# Fitting a Nanobody to a Helix-and-Strand Face of L-Rhamnose Mutarotase

One arginine stands out on this site: a long, positively charged side chain on a helix otherwise lined with small residues such as alanine and glycine. Beside the helix runs a greasy β-strand, and a binder has to satisfy both. The target is L-rhamnose mutarotase from a Dehalococcoidia bacterium, and the binder is a nanobody. Every structure and every binding outcome below comes from a structure prediction model, not from a measurement.

Target sequence: MRGEQPFILLRARVKDDRATFSAWFRSQHLREVAKIPGISSVQWGETREGTMLGVYCFEDARAMQGSFGSAEAAYARGMWASWSDKLDEFSVEMHFALTPPTMTLSVN

Starting nanobody: QVQLVESGGGLVQAGGSLRLSCAASGRLSNILDIGWFRQAQGKEREFVATINWISGAAYYTNSVKGRFTISRDDATNTVYLQMNSLKPEDTAIYYCAAIRLGDFRSPSRFRLNVYWGQGTQVTVSS

A model of the two together, with the target as the first chain:
């Protein structure tokens, strides 16, 4: 039995023109990510400091590892290359074990 | 460190063909993709095509599908862009870019390093 769903956490912030970047991220980027084989969900957020967050969940660990070789993932990486000199923050984390984003918070 | 050298640009009449080459050298381990971008005068650089270095899976922007073909030669570490049925709208400086998985500083975190070539001019006359 699998205890968790693997996911990618992406963080990105642009130096200038946050409105253009946010519009592109929410419309084009997330749409193209959703086409990547093995993706089971796509969620996003934005920090108060203007960092865009992407949480891309996969069906299982094999699907996540296999996605790196897909044409759709290669395109998504190419789009980030287009932004590379305009970013002041960019990182990607792969999570195979339980690292829940809500671990520190209680809800009623 | 990755070095990329583009070649094959030039002047061609509409309907003609060109083949661009991108020769990669240096630290080639952990390359994920090598792709082509273009920038027309007064416009932003745009994606054209990419190929996954391991699987060979390719992706094309819609305006070039059916006309452009990206390929690789593992023996020479060279990526090609065959451009057929060229249109004046294809006029641009074409850049090769390599995306390499950077050295990890943490087991759960990585960076993508991007290396650009110098660009090669393609001019399509009417």
């Amino acid at each position: 039995m699998r205890g968790e769903q693997p996911f990618i956490l992406l963080r990105a912030r642009v130096k200038d023109d946050r409105a253009t970047f946010s519009a592109w991220f929410r419309s084009q980027h997330l749409r193209e990510v959703a086409k990547i084989p093995g993706i089971s969900s796509v969620q996003w957020g934005e920090t108060r400091e203007g960092t865009m967050l992407g949480v891309y969940c996969f069906e299982d660990a094999r699907a996540m590892q296999g996605s790196f070789g897909s044409a759709e993932a290669a395109y998504a990486r190419g789009m980030w290359a287009s932004w590379s000199d305009k970013l002041d923050e960019f990182s990607v984390e792969m999570h195979f074990a339980l690292t829940p984003p809500t671990m520190t918070l209680s809800v009623n | 460190q990755v070095q990329l050298v583009e070649s094959g640009g030039g002047l061609v009449q509409a309907g003609g063909s060109l083949r661009l080459s991108c020769a990669a050298s240096g630290r080639l381990s952990n390359i994920l993709d090598i792709g082509w971008f273009r920038q027309a005068q007064g416009k932003e650089r745009e994606f054209v095509a990419t190929i996954n270095w391991i699987s060979g899976a390719a992706y094309y922007t819609n305006s070039v599908k059916g006309r452009f073909t990206i390929s690789r030669d593992d023996a020479t570490n060279t990526v090609y862009l065959q451009m057929n049925s060229l249109k004046p709208e294809d006029t641009a400086i074409y850049y090769c870019a390599a995306i390499r998985l950077g050295d990890f500083r943490s087991p759960s975190r990585f960076r993508l390093n991007v290396y650009w070539g110098q660009g090669t001019q393609v001019t399509v006359s009417s």

Numbering simply counts along each chain, not by an antibody scheme. The arginine is the target's R77. In the starting design, the binder's D33 (CDR1) forms a salt bridge with it, while L32, I99 and L112 rest against it. CDR2 covers the helix around the target's F68, G69 and A71. CDR3 runs along the strand, where the backbones of S108 and F110 hydrogen-bond to those of the target's M94 and V92. This starting design is the first current lead.

## R109H/R111E/V114I

All three replacements are in CDR3. R109 lies against the target's E93, R111 has no steady contact, and V114 sits on the target's A81. When you put R109H/R111E/V114I into the binder, predicted affinity for the target falls sharply, so the current lead stays.

H109 still touches E93 and I114 still touches A81, but the binder's I99 loses its contact with A81. One possible reason is charge: R111E places an acid on a loop that runs near the target's own acidic E93.

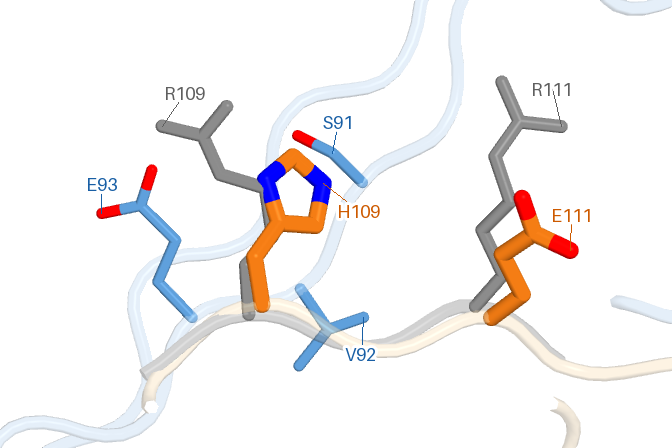
Close-up of R109H and R111E near the target's S91, V92 and E93, with the old side chains gray, the new ones orange and the target's residues blue. Throughout, dashed lines are the polar contacts of just the one model drawn; some don't hold up in repeat predictions, and the text doesn't count them.

## G102D/R109H

This candidate places R109H beside a different CDR3 partner. G102 touches nothing on the target, and R109 again lies against E93. The predicted effect of G102D/R109H on binding is favorable, and this candidate becomes the current lead.

H109 keeps its contact with E93 and adds a hydrogen bond to it, which suits a polar ring beside an acid. D102 still has no steady contact, so its share of the gain is unclear. The binder's F110 loses its contact with V92's side chain but keeps the backbone bond.

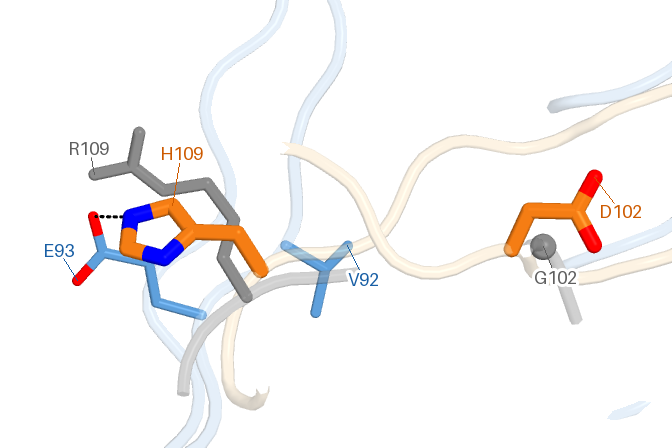
Close-up of R109H and G102D, with the target's V92 and E93.

## L32Q/D103P/S108G

L32, in CDR1, rests against the target's R77. D103 has no steady contact, and S108 pairs with M94 through its backbone; both are in CDR3. It is L32Q/D103P/S108G that is being evaluated, and the resulting binder is predicted to be tighter than the running best. It becomes the current lead.

Q32 still lies against R77, and G108 keeps the backbone bond to M94. The binder's V114 now also reaches the target's S84. A polar side chain may suit the charged R77 better than leucine does, but nothing here separates the three replacements.

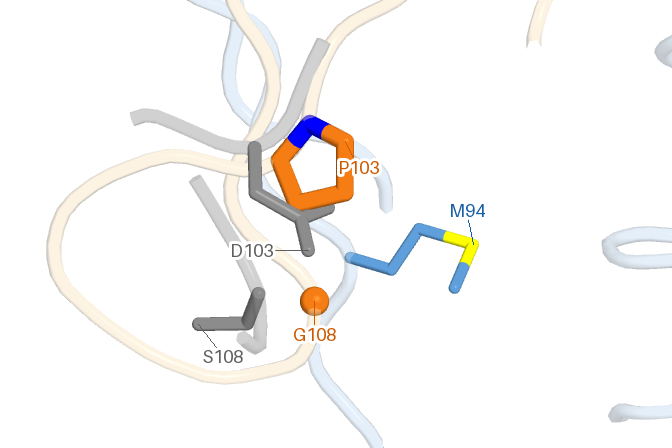
Close-up of S108G and D103P beside the target's M94.

## Y59K/F110L

Y59, in CDR2, lies across the target's A71 and Y75. F110, in CDR3, covers M94 and forms a backbone bond with V92. The outcome of Y59K/F110L is a predicted loss of binding to the target, and the current lead stays.

K59 still touches A71 and Y75 but now sits close to the target's K35, and L110 even adds a contact with F68. The likely trouble is repulsion between the two lysines, though F110L cannot be cleared.

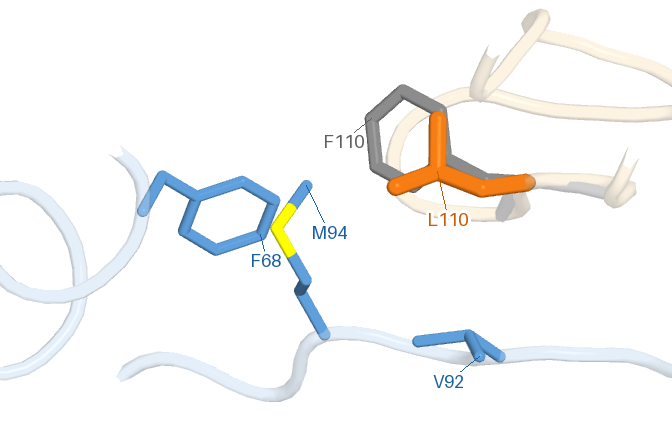
Close-up of F110L, with the target's F68, V92 and M94.

## Y59F/R111S

Y59 again faces A71 and Y75, this time with another aromatic ring as its replacement. R111 only grazes the target's F90. When you put Y59F/R111S into the binder, predicted affinity for the target holds, and the current lead is kept.

F59 keeps both contacts, and S111 grazes F90 just as arginine did. The ring therefore seems to matter more than tyrosine's hydroxyl. Elsewhere, the binder's L101 loses F68 and L112 loses W80, apparently at little cost.

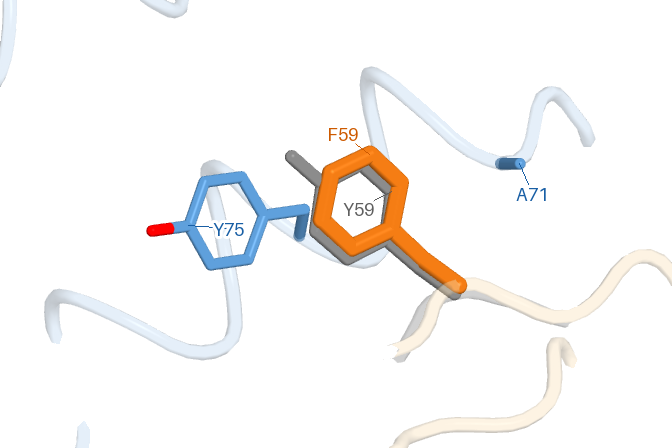
Close-up of Y59F over the target's A71 and Y75.

## N52Y/A57Y/G108N

N52 and A57 are both in CDR2. N52's side chain hydrogen-bonds to the backbone of the target's F68 and rests on G69, while A57 touches A71. G108 pairs with M94 through its backbone. The predicted effect of N52Y/A57Y/G108N on binding is strongly detrimental, so the current lead stays.

Y52 actually gains contacts, including a hydrogen bond to R77, and N108 keeps the backbone pairing. But Y57 touches nothing steadily, D33 and T50 lose A74, and S55 loses its bond to G69. Two bulky rings may be too much for a closely fitted loop.

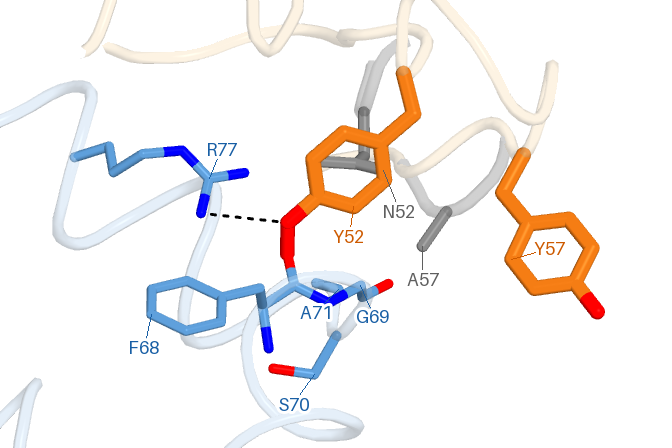
Close-up of N52Y and A57Y around the target's F68, G69, S70, A71 and R77.

## I99V/F110H/V114L

All three positions are in CDR3. I99 rests against the target's R77 and A81, F110 covers M94, and V114 touches A81 and S84. It is I99V/F110H/V114L that is being evaluated, and the resulting binder is predicted to be much looser than the running best. The current lead stays.

V99 loses A81 and L114 loses S84, while H110 keeps both its backbone bond and its contact with M94. Histidine is more polar than phenylalanine and probably suits greasy M94 less well, but the contacts alone don't explain so large a drop.

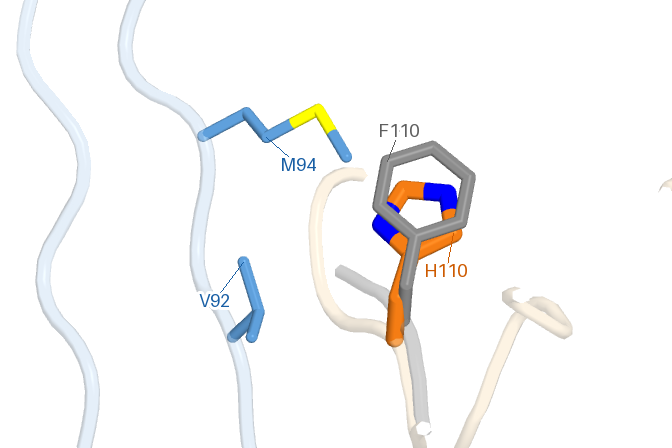
Close-up of F110H at the strand, with the target's V92 and M94.

## F110Y/R111K/L112I

Here are three neighbors in CDR3. F110 covers M94, R111 grazes F90, and L112 lies against the target's W80 and F90. The outcome of F110Y/R111K/L112I is no real change in predicted binding to the target, and the current lead is kept.

Y110 keeps the strand pairing and touches V92 as well as M94. K111 still only grazes the surface. I112 gives up W80 but adds a backbone bond to F90. Each replacement preserves the character of the original: aromatic, positive or greasy.

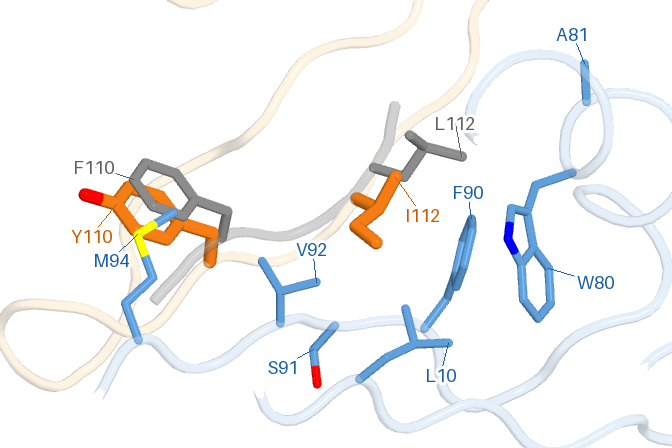
Close-up of L112I and F110Y, with the target's W80, F90, V92 and M94 among the residues drawn.

## D33Q/F110R/V114F

D33 forms the salt bridge with the target's R77 and touches A74. F110 covers M94, and V114 sits against A81 and S84. When you put D33Q/F110R/V114F into the binder, predicted affinity for the target falls, and the current lead stays.

Q33 still hydrogen-bonds to R77, but without a negative charge to balance the arginine, which is a plausible part of the loss. R110 keeps its backbone bond but no longer covers M94. F114 gains W80 and F90, and the added contact does not rescue the candidate.

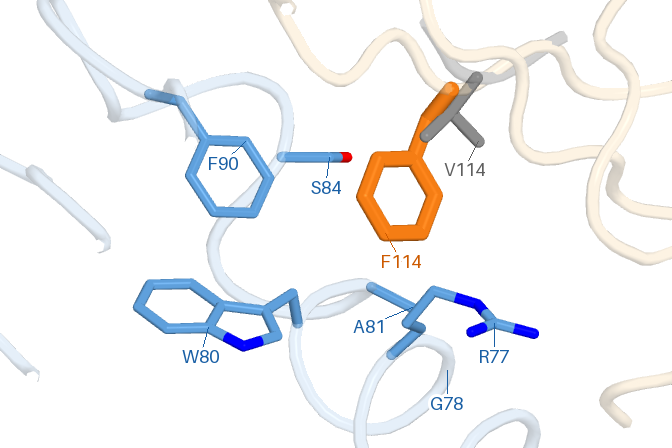
Close-up of V114F among the target's W80, A81, S84 and F90.

## I99V/R111F

I99 bridges the target's R77 and A81, and R111 grazes F90. The predicted effect of I99V/R111F on binding is detrimental, so the current lead stays.

V99 now only skims R77 and G78, probably because valine is shorter than isoleucine. F111 settles more firmly on F90, yet N52 loses its bond to the target's F68 and L101 loses its contact with the same residue. The blame can't be divided between the two replacements.

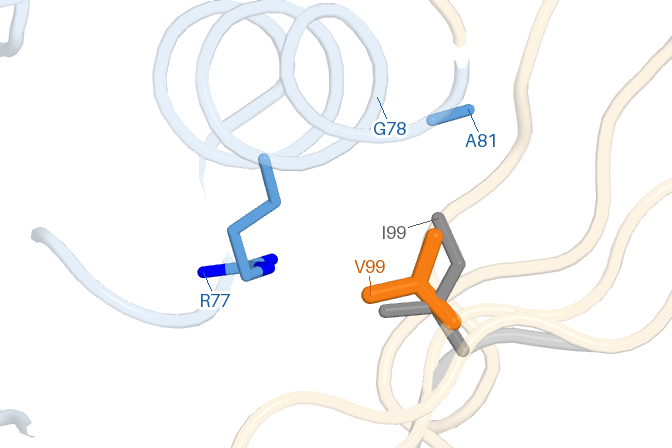
Close-up of I99V, with the target's R77, G78 and A81.

## D33T/F110L

D33 again holds the salt bridge to R77, and F110 again covers M94. It is D33T/F110L that is being evaluated, and the resulting binder is predicted to be looser than the running best. The current lead stays.

T33 hydrogen-bonds to R77 and to the backbone of A74, while L110 touches V92 and M94. Contacts survive at both positions, but the charge pairing with R77 does not, which may account for some of the loss.

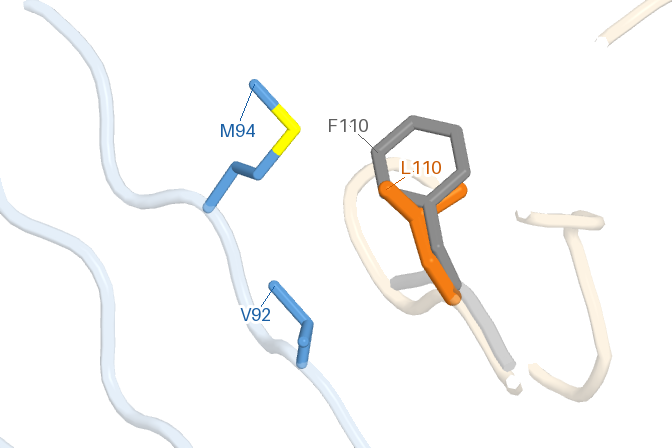
Close-up of F110L, with the target's V92 and M94.

## L101R/G108D/F110L

L101, in CDR3, rests against the target's F68 and R77. G108 and F110 pair with the strand through their backbones. The outcome of L101R/G108D/F110L is a large predicted loss of binding to the target, and the current lead stays.

The model no longer settles on a placement, so there are no new contacts to read. One likely problem is that L101R brings a second positive charge toward R77.

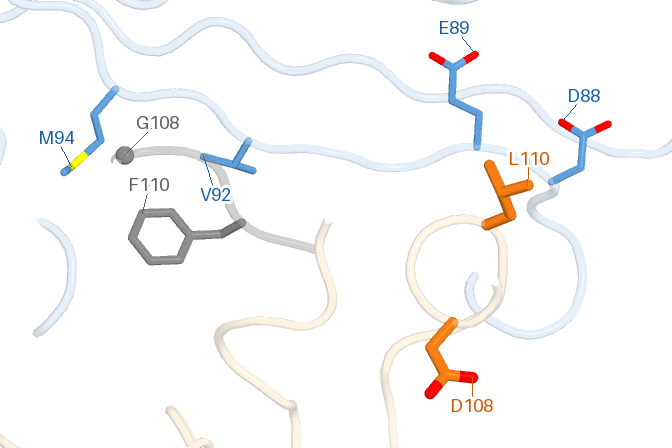
Close-up of F110L and G108D, laid onto the earlier design's pose, with the target's D88, E89, V92 and M94.

## Y59L/V114E

Y59 covers A71 and Y75 on the target, and V114 touches A81 and S84. When you put Y59L/V114E into the binder, predicted affinity for the target falls sharply. The current lead stays.

Again, the model finds no dependable placement. V114E puts a charge where a small greasy side chain had been, a probable penalty, while Y59L removes an aromatic ring. Their effects can't be separated.

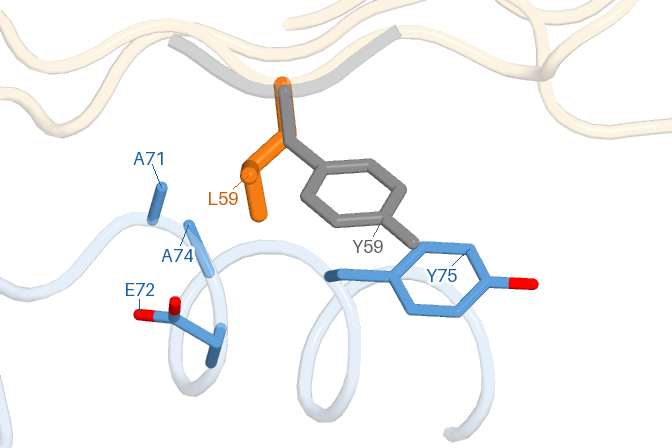
Close-up of Y59L, laid onto the earlier design's pose, with the target's A71, E72, A74 and Y75.

## L101I/G108S/L112E

L101 lies against F68 and R77, G108 pairs with M94, and L112 faces W80 and F90. The predicted effect of L101I/G108S/L112E on binding is strongly detrimental, so the current lead stays.

No reliable placement emerges here either. The acid at position 112 is the likeliest culprit, since it would face two aromatic residues, but that remains an inference.

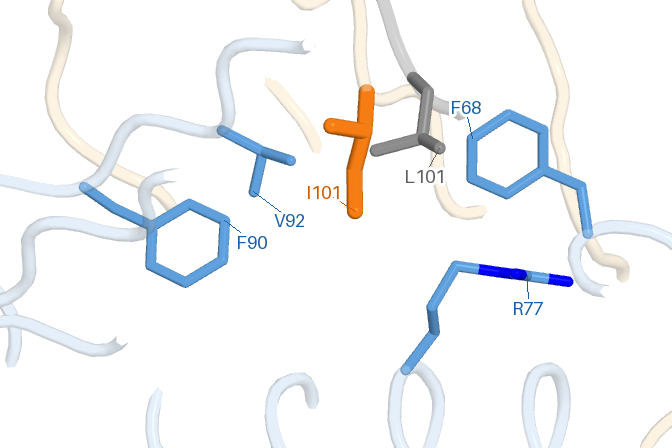
Close-up of L101I, with the target's F68, R77, F90 and V92.

## N52Q/A57G/L112F

N52 bonds to the backbone of F68, A57 touches A71, and L112 lies against W80 and F90. It is N52Q/A57G/L112F that is being evaluated, and the resulting binder is predicted to be much looser than the running best. The current lead stays.

Q52 shifts its bonds to the backbones of G69 and S70. G57 has no side chain with which to hold A71, a plausible contributor to the loss. F112 trades W80 for R77, and S55 loses its bond to G69.

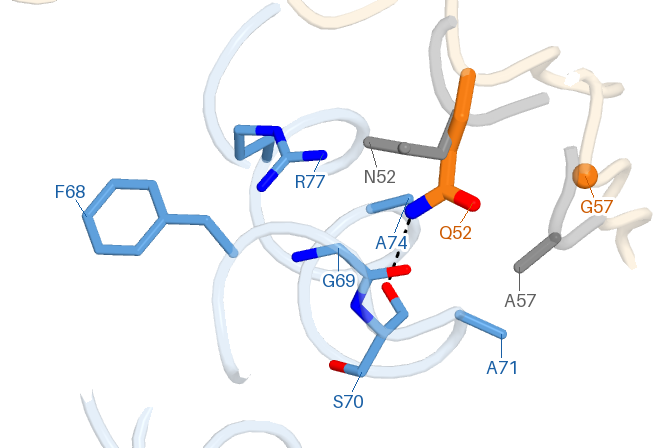
Close-up of N52Q and A57G around the target's F68, G69, S70, A71, A74 and R77.

## D33G/Y59M/L101I

D33 carries the salt bridge to R77, Y59 covers A71 and Y75, and L101 rests on F68 and R77. The outcome of D33G/Y59M/L101I is a large predicted loss of binding to the target, and the current lead stays.

With no settled placement, only the chemistry is left to reason from. D33G removes the charge that answers R77, which probably hurts.

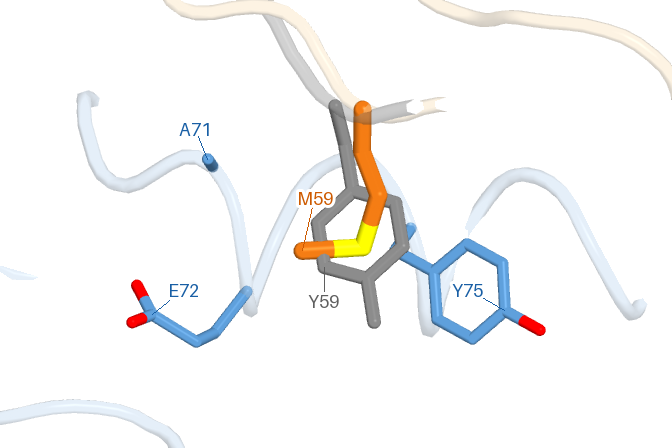
Close-up of Y59M, with the target's A71, E72 and Y75.

## N52K/R111K

N52 bonds to the backbone of F68 and rests on G69, and R111 grazes F90. When you put N52K/R111K into the binder, predicted affinity for the target falls sharply, and the current lead stays.

K52 keeps G69 but loses the bond to F68 and sits close to R77, where like charges should repel. R111K also appears in a candidate that held level, so suspicion falls mainly on N52K. S55 loses its contacts with G69 too.

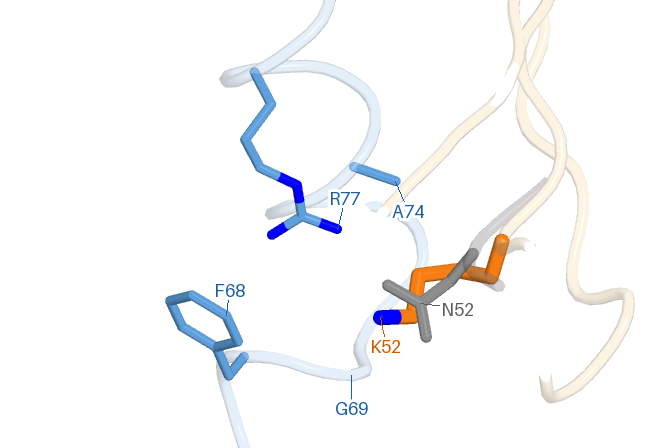
Close-up of N52K, with the target's F68, G69, A74 and R77.

## The overall best

The best design is the one that reached the lead with L32Q/D103P/S108G, which also carries G102D/R109H. It is predicted to bind far better than the starting nanobody.

Final nanobody: QVQLVESGGGLVQAGGSLRLSCAASGRLSNIQDIGWFRQAQGKEREFVATINWISGAAYYTNSVKGRFTISRDDATNTVYLQMNSLKPEDTAIYYCAAIRLDPFRSPGHFRLNVYWGQGTQVTVSS

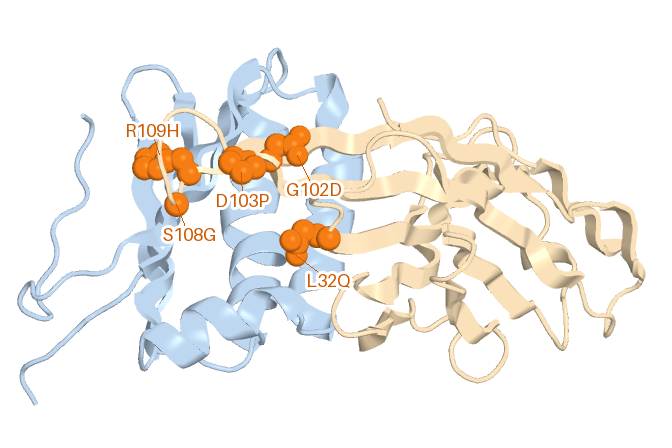
The whole final complex, with the target pale blue, the binder pale orange and the side chains that differ from the start shown as orange spheres.

## What this target wants from a binder

The predictions favor an acid at binder position 33 to answer the target's R77; glutamine, threonine and glycine there all appear in weaker candidates, though always in company. Positive charge nearby looks risky, as N52K and L101R suggest.

In CDR2, they favor keeping N52 and the small A57 against the target's F68, G69 and A71. Every candidate that changes either one falls far behind. Position 59 wants an aromatic ring: phenylalanine holds level, while lysine, leucine and methionine appear only in losing sets.

Along the strand, position 110 tolerates tyrosine, but leucine, histidine and arginine accompany losses. Position 112 accepts isoleucine and should stay greasy. I99, L101 and V114 are best left alone, since even mild replacements there sit in losing sets. Position 111 is looser, accepting serine or lysine, while an acid or a phenylalanine there comes with losses.

Histidine at 109 suits the target's E93 in the best design, although it also appears in one losing set. Glycine at 108 arrived with a gain, and its credit is shared with L32Q and D103P. Above all, avoid charge against the greasy patch formed by W80, A81 and F90, and don't count contacts alone: several weaker candidates gained some.